Target, a DUF6894 domain-containing protein from an unclassified Bosea: MPNYKITTESDHGRDDSDERIKFPDAKAAADDAQIALTEMARDRMPNGERARFGVEIEDEKGKRIYRASLDFKAEAGEEVERDAKARKQKKRESS

Starting binder, a 125-residue nanobody (VHH): EVQLVESGGGLVQPGGSLRLSCAASGFTSRFATIAWFRQAPGKEREGVSGINSGGTSTYYADSVKGRFTISSDNAKNTVYLQMNSLRPEDTAVYYCARVPYFPKDFSNLEKYKYWGKGTLVTVSS

Predicted structure:
């Protein structure tokens, strides 16, 4: 089976390994990298902030054959303010 | 939901053995890494060993090479740390931590968001 290298990126920086993982083909490696990307987002969500996550796959020759990214954004708008107003109005027994 | 649960700690005499387990759930990627760290009283948390989800790559700190063996059971999402020839200096709380990718090194603790509660290992007569 061919070997594939993952490189990851987030707002905390870039991370990679010298180690490679065997997959039957490039599609299998890319599918697993998509799962890894979603797991990165789950590990960081929710925190009320914007975050970006990326993965990249290289084949045995060092060619970049796959890239994917997620851009996480938590909304801080009228819905959040509406919730704050609702809690404030229900605070008749004080805080 | 990501969950990490360490077990297997206890009191053991010098030269003895223990096997630690880290049961992890909520991920399936083969790129994920489970790492063991330890923290002795008054010291900084330090990397001990790590293994990728596929079980094909392992890392050991110099202080534990030849004495500790890390392994994984992919079907159970469980990582084991077999600790042999234990010394008093191995006394610490042992933590497992997980990242959804394969880190270049284990020195940057900020990259690990999820940690177990830890399991105490005491090596003493």

The site combines a helical stretch of the target, roughly D32 to R44, with strand residues such as I6, T8, D15 and I57 and a loop running through S17, E19 and I21. Hydrophobic side chains lie among several acidic ones, with basic R42 and R44 at one end. The binder's CDR1 meets the helix and the patch around target I21 and F23, CDR2 touches E19, and CDR3 spans from D15 to D43.

Residues are numbered sequentially along each chain, not by an antibody scheme, and all mutations are in the binder. Every structure and every change in binding described here is computed, and none has been confirmed by measurement.

## Step 1: S57F and P103Y

Binder S57 hydrogen-bonds to target E19, while P103 only grazes D15 and D16. The predicted outcome of making both aromatic is a loss in binding. The variant has no reliable pose, so its contacts are unknown. Phenylalanine cannot replace the serine's hydrogen bond, and removing proline may loosen CDR3.

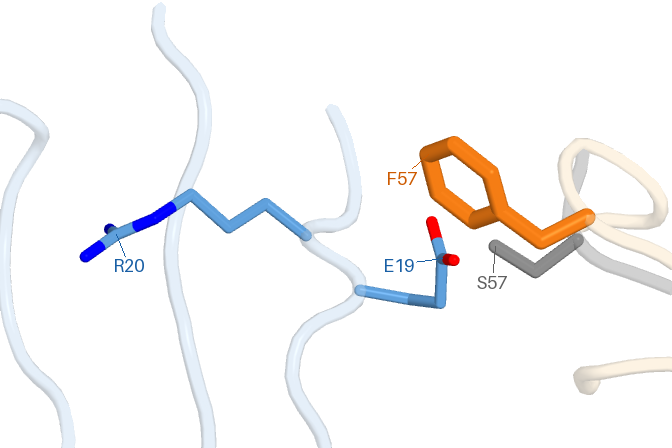
S57F (old side chain gray, new orange) near target E19 and R20 (blue), with the variant laid onto the earlier design's pose. In every panel, a dashed line is a polar contact in that particular model; only those that persist from model to model count as bonds in the text.

## Step 2: R30Y and P100E

Binder R30 lies against target I21 and F23 and hydrogen-bonds to the K22 backbone, and P100 rests on E39 and M40. Modelling the pair suggests poorer binding, with no dependable placement. A glutamate at 100 would bring negative charge close to target E39, and tyrosine may not reproduce the arginine's hydrogen bonding.

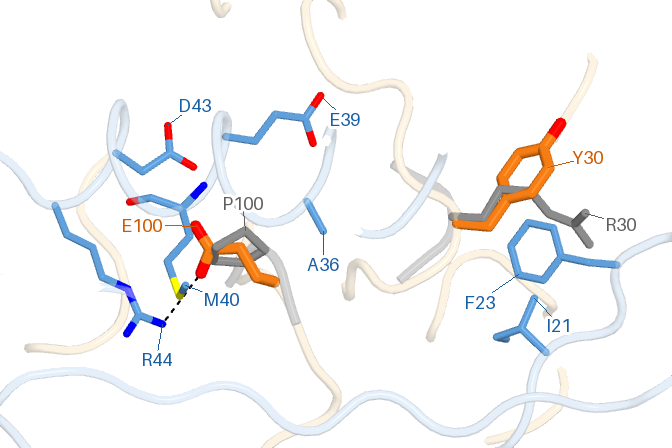
P100E and R30Y with target I21, F23, E39 and M40.

## Step 3: F102R and P103L

Binder F102 packs against target S17 and E19, next to the lightly engaged P103. Versus the current lead, still the starting design, this variant is predicted to be the weaker binder. Its position on the target is uncertain. Arginine might seem suited to an acidic loop, but a hydrophobic side chain at 102, or the stiffness of proline at 103, may matter more.

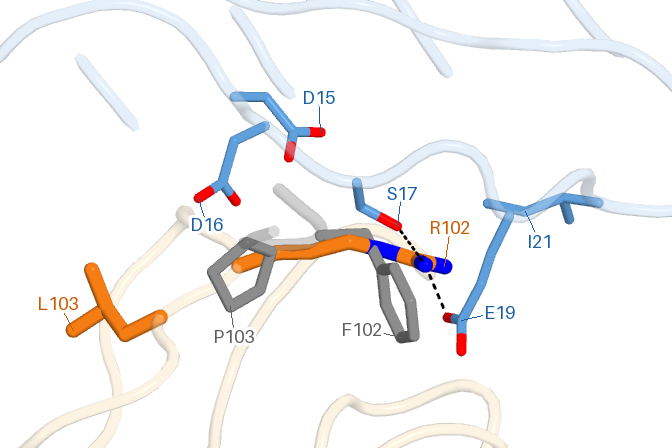
F102R and P103L beside target D15, D16, S17 and E19.

## Step 4: F27V and K104R

Binder F27 leans on target E39, and K104 makes a backbone hydrogen bond to D15. The double mutant is predicted to bind more weakly than the current lead and has no well-defined pose. K104R keeps both the charge and the backbone, so the old contacts offer little explanation there. The smaller valine may give CDR1 less support.

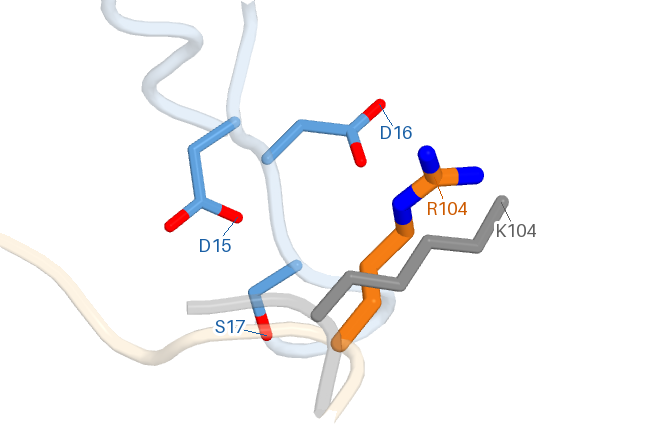
K104R near target D15, D16 and S17, overlaid on the earlier design's pose.

## Step 5: Y101N, K104W and Y114R

Binder Y101 contacts target T8, D15 and M40, K104 bonds to D15 through its backbone, and Y114 sits against D43. The computed effect on target engagement is a loss. No trustworthy pose emerges, and the three mutations cannot be separated. One possibility is that tryptophan, bulky and uncharged, suits the acidic surroundings of D15 less well than lysine.

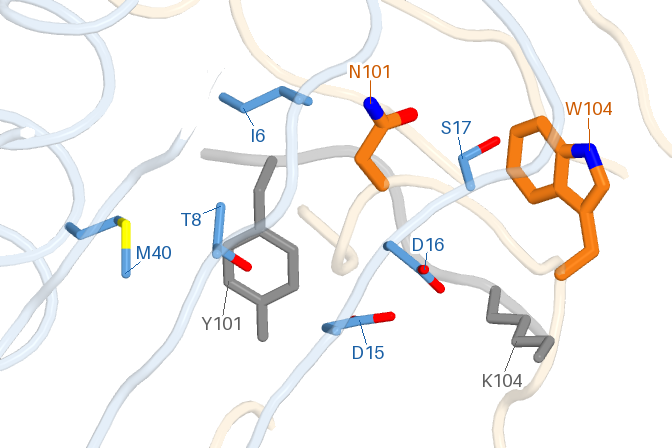
Y101N and K104W with target T8, D15 and M40, overlaid on the earlier design's pose.

## Step 6: R30I, F31Y and R98S

Binder R30 and F31 both cover target I21 and F23, and F31 also reaches I6, D32, A33 and I57. R98 forms salt bridges with E39 and D43. The calculation predicts poorer binding and leaves the pose unresolved. Serine cannot make those salt bridges, isoleucine has no side-chain hydrogen bond donor, and tyrosine adds a hydroxyl in a largely hydrophobic spot. Any of these could be responsible.

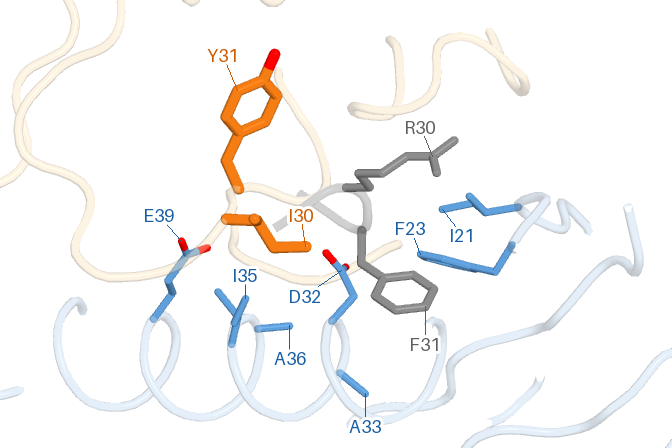
F31Y and R30I with target I21, F23, D32 and A33, overlaid on the earlier design's pose.

## Step 7: S29Y and F31V

Binder S29 hydrogen-bonds to target D32 and fits against I35 and A36, while F31 occupies the neighbouring hydrophobic patch. Compared with the current lead, the variant is expected to bind more weakly. It is not placed with any certainty. Tyrosine is plausibly too large to sit so close to the helix, and valine too small to cover what phenylalanine does.

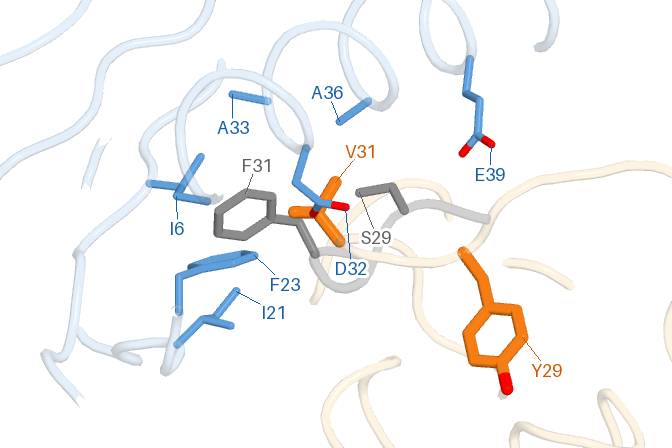
F31V and S29Y among target I6, I21, F23, D32 and A36.

## Step 8: Y101N and K104Y

Binder Y101 and K104 both contact target D15, with Y101 also on T8 and M40. This variant is modelled as a weaker binder than the current lead, again without a settled pose. Like step 5, it pairs Y101N with an aromatic residue at 104, so neither step shows which change is at fault.

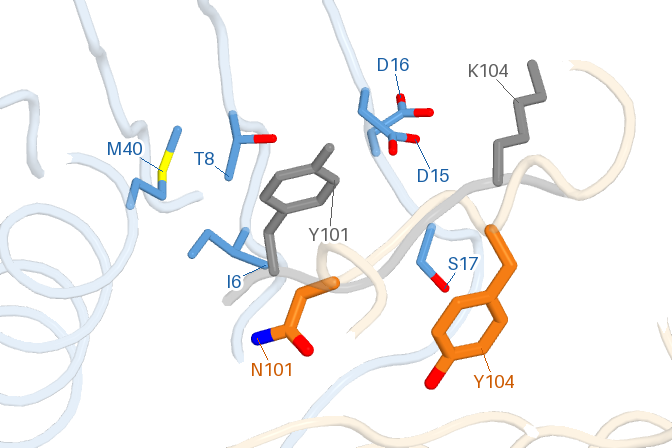
Y101N and K104Y near target T8, D15 and S17, overlaid on the earlier design's pose.

## Step 9: S57N and F102I

Binder S57 and F102 both touch target E19, the serine through a hydrogen bond, and F102 also meets S17. The predicted result is a loss of binding, with no firm pose to inspect. Both mutations keep the general character of the residue, so shape may be the issue: asparagine is longer than serine, and isoleucine branches next to the backbone.

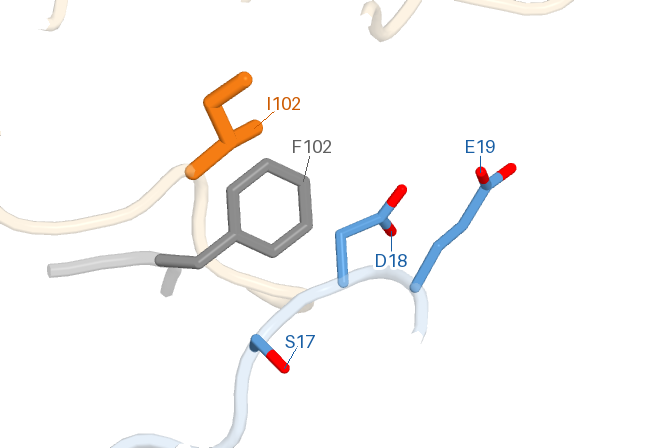
F102I beside target S17, D18 and E19.

## Step 10: F27M and R30E

Binder F27 rests on target E39. R30 lies across I21 and F23, with hydrogen bonds involving K22 and D32. Modelling these mutations points to poorer binding and yields no convincing pose. Glutamate reverses the charge near target D32 and cannot donate a side-chain hydrogen bond to the K22 backbone, which makes R30E a reasonable but unproven suspect.

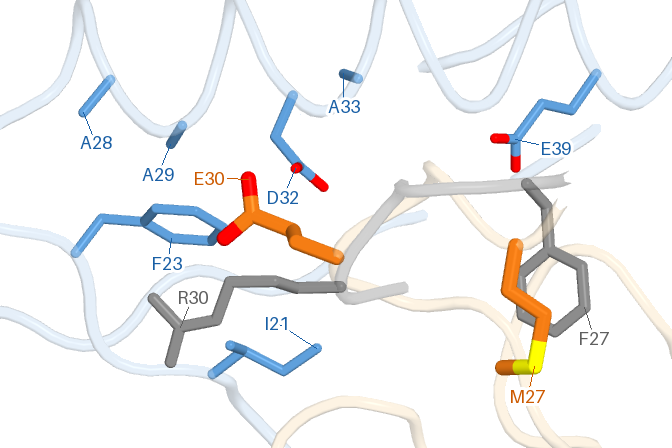
R30E and F27M with target I21, F23, D32 and E39, overlaid on the earlier design's pose.

## Step 11: F31E and F102L

Binder F31 sits among target I6, I21, F23, A33 and I57, and F102 lies on S17 and E19. Against the current lead, the variant is computed to be the weaker binder, and its pose is undetermined. Placing a carboxylate in a hydrophobic patch beside target D32 should be costly, and could mask whatever the milder F102L does.

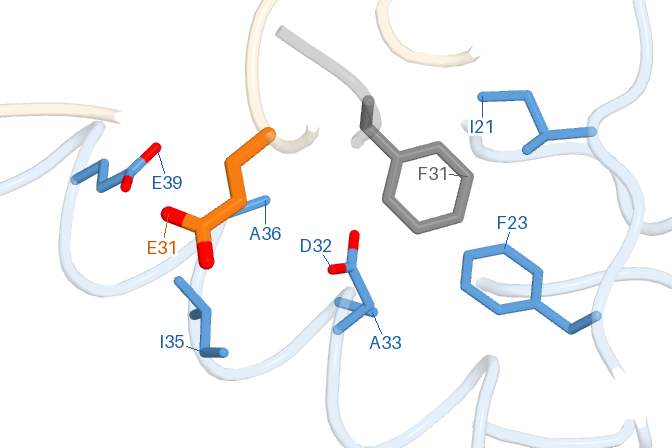
F31E with target I21, F23, D32 and A33, overlaid on the earlier design's pose.

## Step 12: N52R, P100V and K113D

Binder N52 makes only marginal contact with target I21, P100 rests on E39 and M40, and K113 lies against D43. The triple mutant is predicted to be a stronger binder and becomes the current lead.

R52 now packs against target E19 and V100 against A36. D113 stays beside D43 and forms a salt bridge with R44. Elsewhere, Y101 loses M40, F102 loses E19, and K104 gives up its bond to D15. Better charge matching at both ends of the site may outweigh these losses, though no mutation is tested alone.

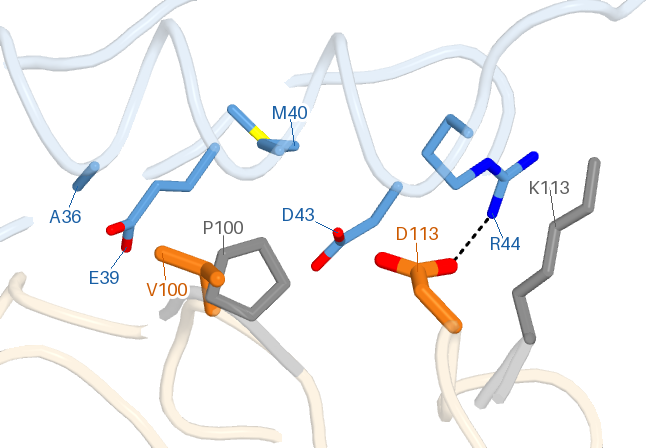
P100V and K113D along target A36, E39, M40, D43 and R44.

## Step 13: S29T, Y101T and Y114I

In the new lead, binder S29 still bonds to target D32 and fits against I35 and A36, Y101 contacts T8 and D15, and Y114 just brushes D43. The computed outcome is a large loss in binding, with no reliable pose. All three new residues branch next to the backbone, which may strain the loops. Even threonine's extra methyl group could crowd the helix at position 29.

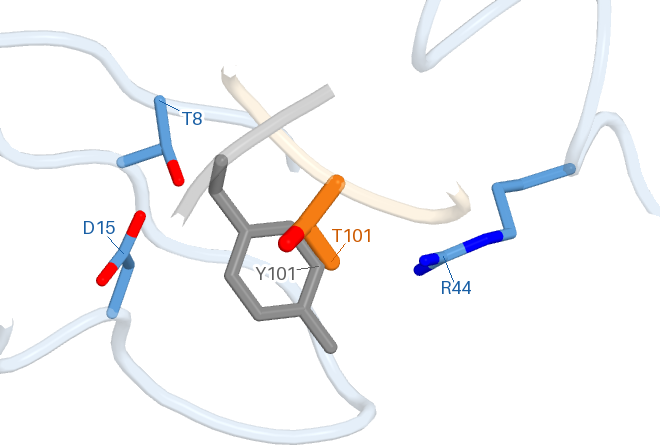
Y101T with target T8, D15 and R44.

## Step 14: T56Y and E110T

Binder T56 makes a backbone hydrogen bond to target E19, and E110 has no lasting contact with the target. The calculation predicts much poorer binding and cannot settle on a pose. The old contacts do not explain so large a drop, although tyrosine might crowd the target loop, or E110 might help shape CDR3.

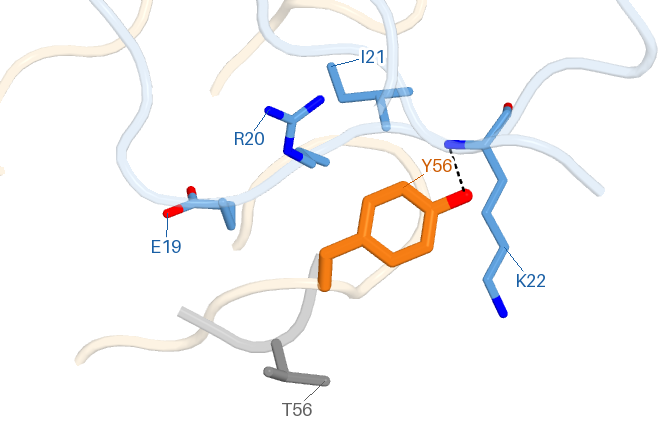
T56Y beside target E19, R20, I21 and K22.

## Step 15: G26N and T28E

Binder G26 and T28 make backbone hydrogen bonds to target R42 and E39 respectively, and T28 also packs on I35. Versus the current lead, this variant is predicted to bind more weakly. Both hydrogen bonds survive, but E28 no longer contacts I35. That lost packing, together with a new negative charge near target E39, may account for the result.

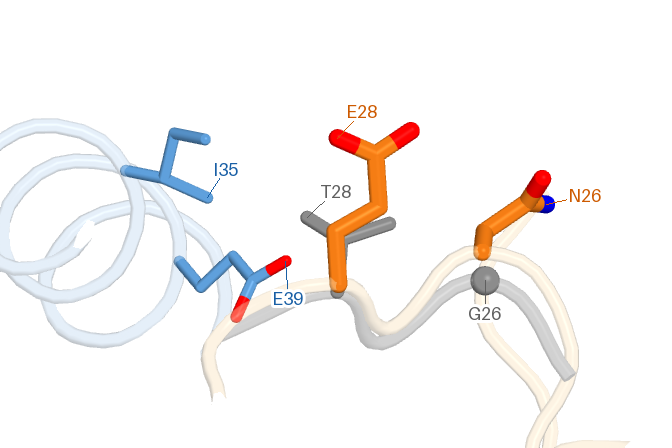
T28E and G26N with target I35 and E39.

## Step 16: F102L and Y114R

Binder F102 now packs against target I6, S17 and I21, while Y114 hardly reaches D43. The variant is a stronger binder by prediction, and both mutations are carried forward.

L102 keeps S17 and I21 and adds a backbone hydrogen bond to S17. R114 forms a salt bridge with D43, which plausibly offsets its closeness to the like-charged target R42. Binder K104 also picks up target D18. These mutations appeared in the weaker-predicted variants of steps 11 and 5, so their partners there, or the different starting lead, probably made the difference.

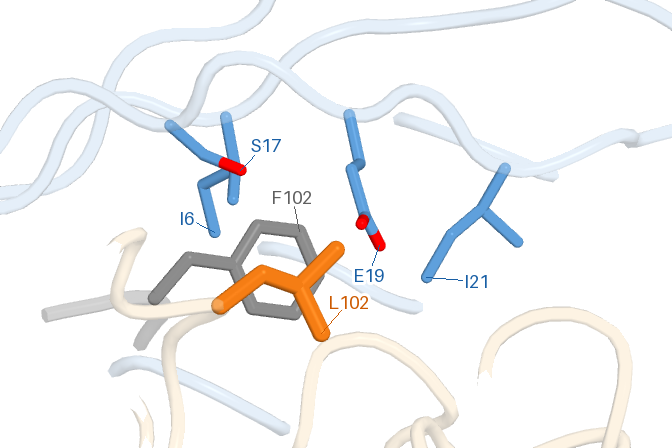
F102L with target I6, S17, E19 and I21.

## Step 17: Y101G and F106R

Binder Y101 lies on target T8 and D15, and F106 makes no persistent contact with the target. The predicted outcome for engagement is an improvement, and the variant becomes the current lead.

G101 retains only a faint contact with T8, while R106 forms a salt bridge with E19. Binder R98 regains its bridge to D43, and K104 shifts from D18 to S17. The added charge pairs may explain the gain, with glycine perhaps freeing CDR3 to make them. The ring at 101 appears dispensable here, so its removal alone may not explain steps 5, 8 and 13.

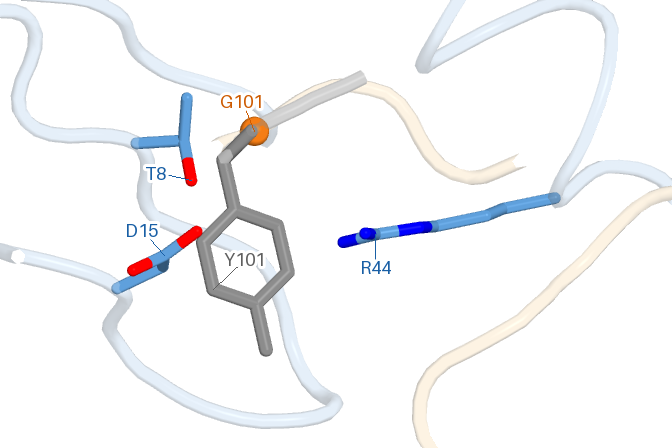
Y101G with target T8, D15 and R44.

## What the target wants

The best design overall comes from step 17 and carries N52R, P100V, Y101G, F102L, F106R, K113D and Y114R. It has a confidently modelled interface and is predicted to bind far better than the starting nanobody.

Final sequence: EVQLVESGGGLVQPGGSLRLSCAASGFTSRFATIAWFRQAPGKEREGVSGIRSGGTSTYYADSVKGRFTISSDNAKNTVYLQMNSLRPEDTAVYYCARVVGLPKDRSNLEKYDRWGKGTLVTVSS

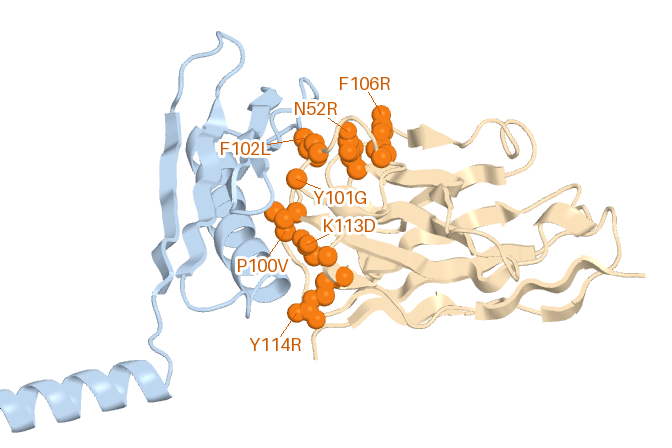
The final complex, with the target pale blue, the binder pale orange and side chains that differ from the start as orange spheres.

The predictions favor keeping the binder's CDR1 intact. F31 supplies a large nonpolar ring for the patch formed by target I6, I21, F23, A33 and I57. R30 covers its edge and bonds to the K22 backbone, while the small S29 and T28 fit against the helix. Every variant that alters this loop is predicted to bind less well.

They also favor charges matched to their local partners. Binder R52 and R106 form salt bridges with target E19, which also takes a hydrogen bond from binder S57. Binder R98 pairs with target E39 and D43, R114 with D43, and the acidic D113 with R44. Between these sites, medium-sized aliphatic residues fit well, with binder V100 on target A36, E39 and M40, and L102 on I6, E19 and I21. Position 101 can be as small as glycine, at least alongside R106.

The predictions argue against acidic residues at binder positions 28, 30, 31 and 100, extra bulk at 29, 56 and 57, aromatics at 104, and removal of R98 or P103. Since every step changes several residues, these preferences are best supported in the combinations tried.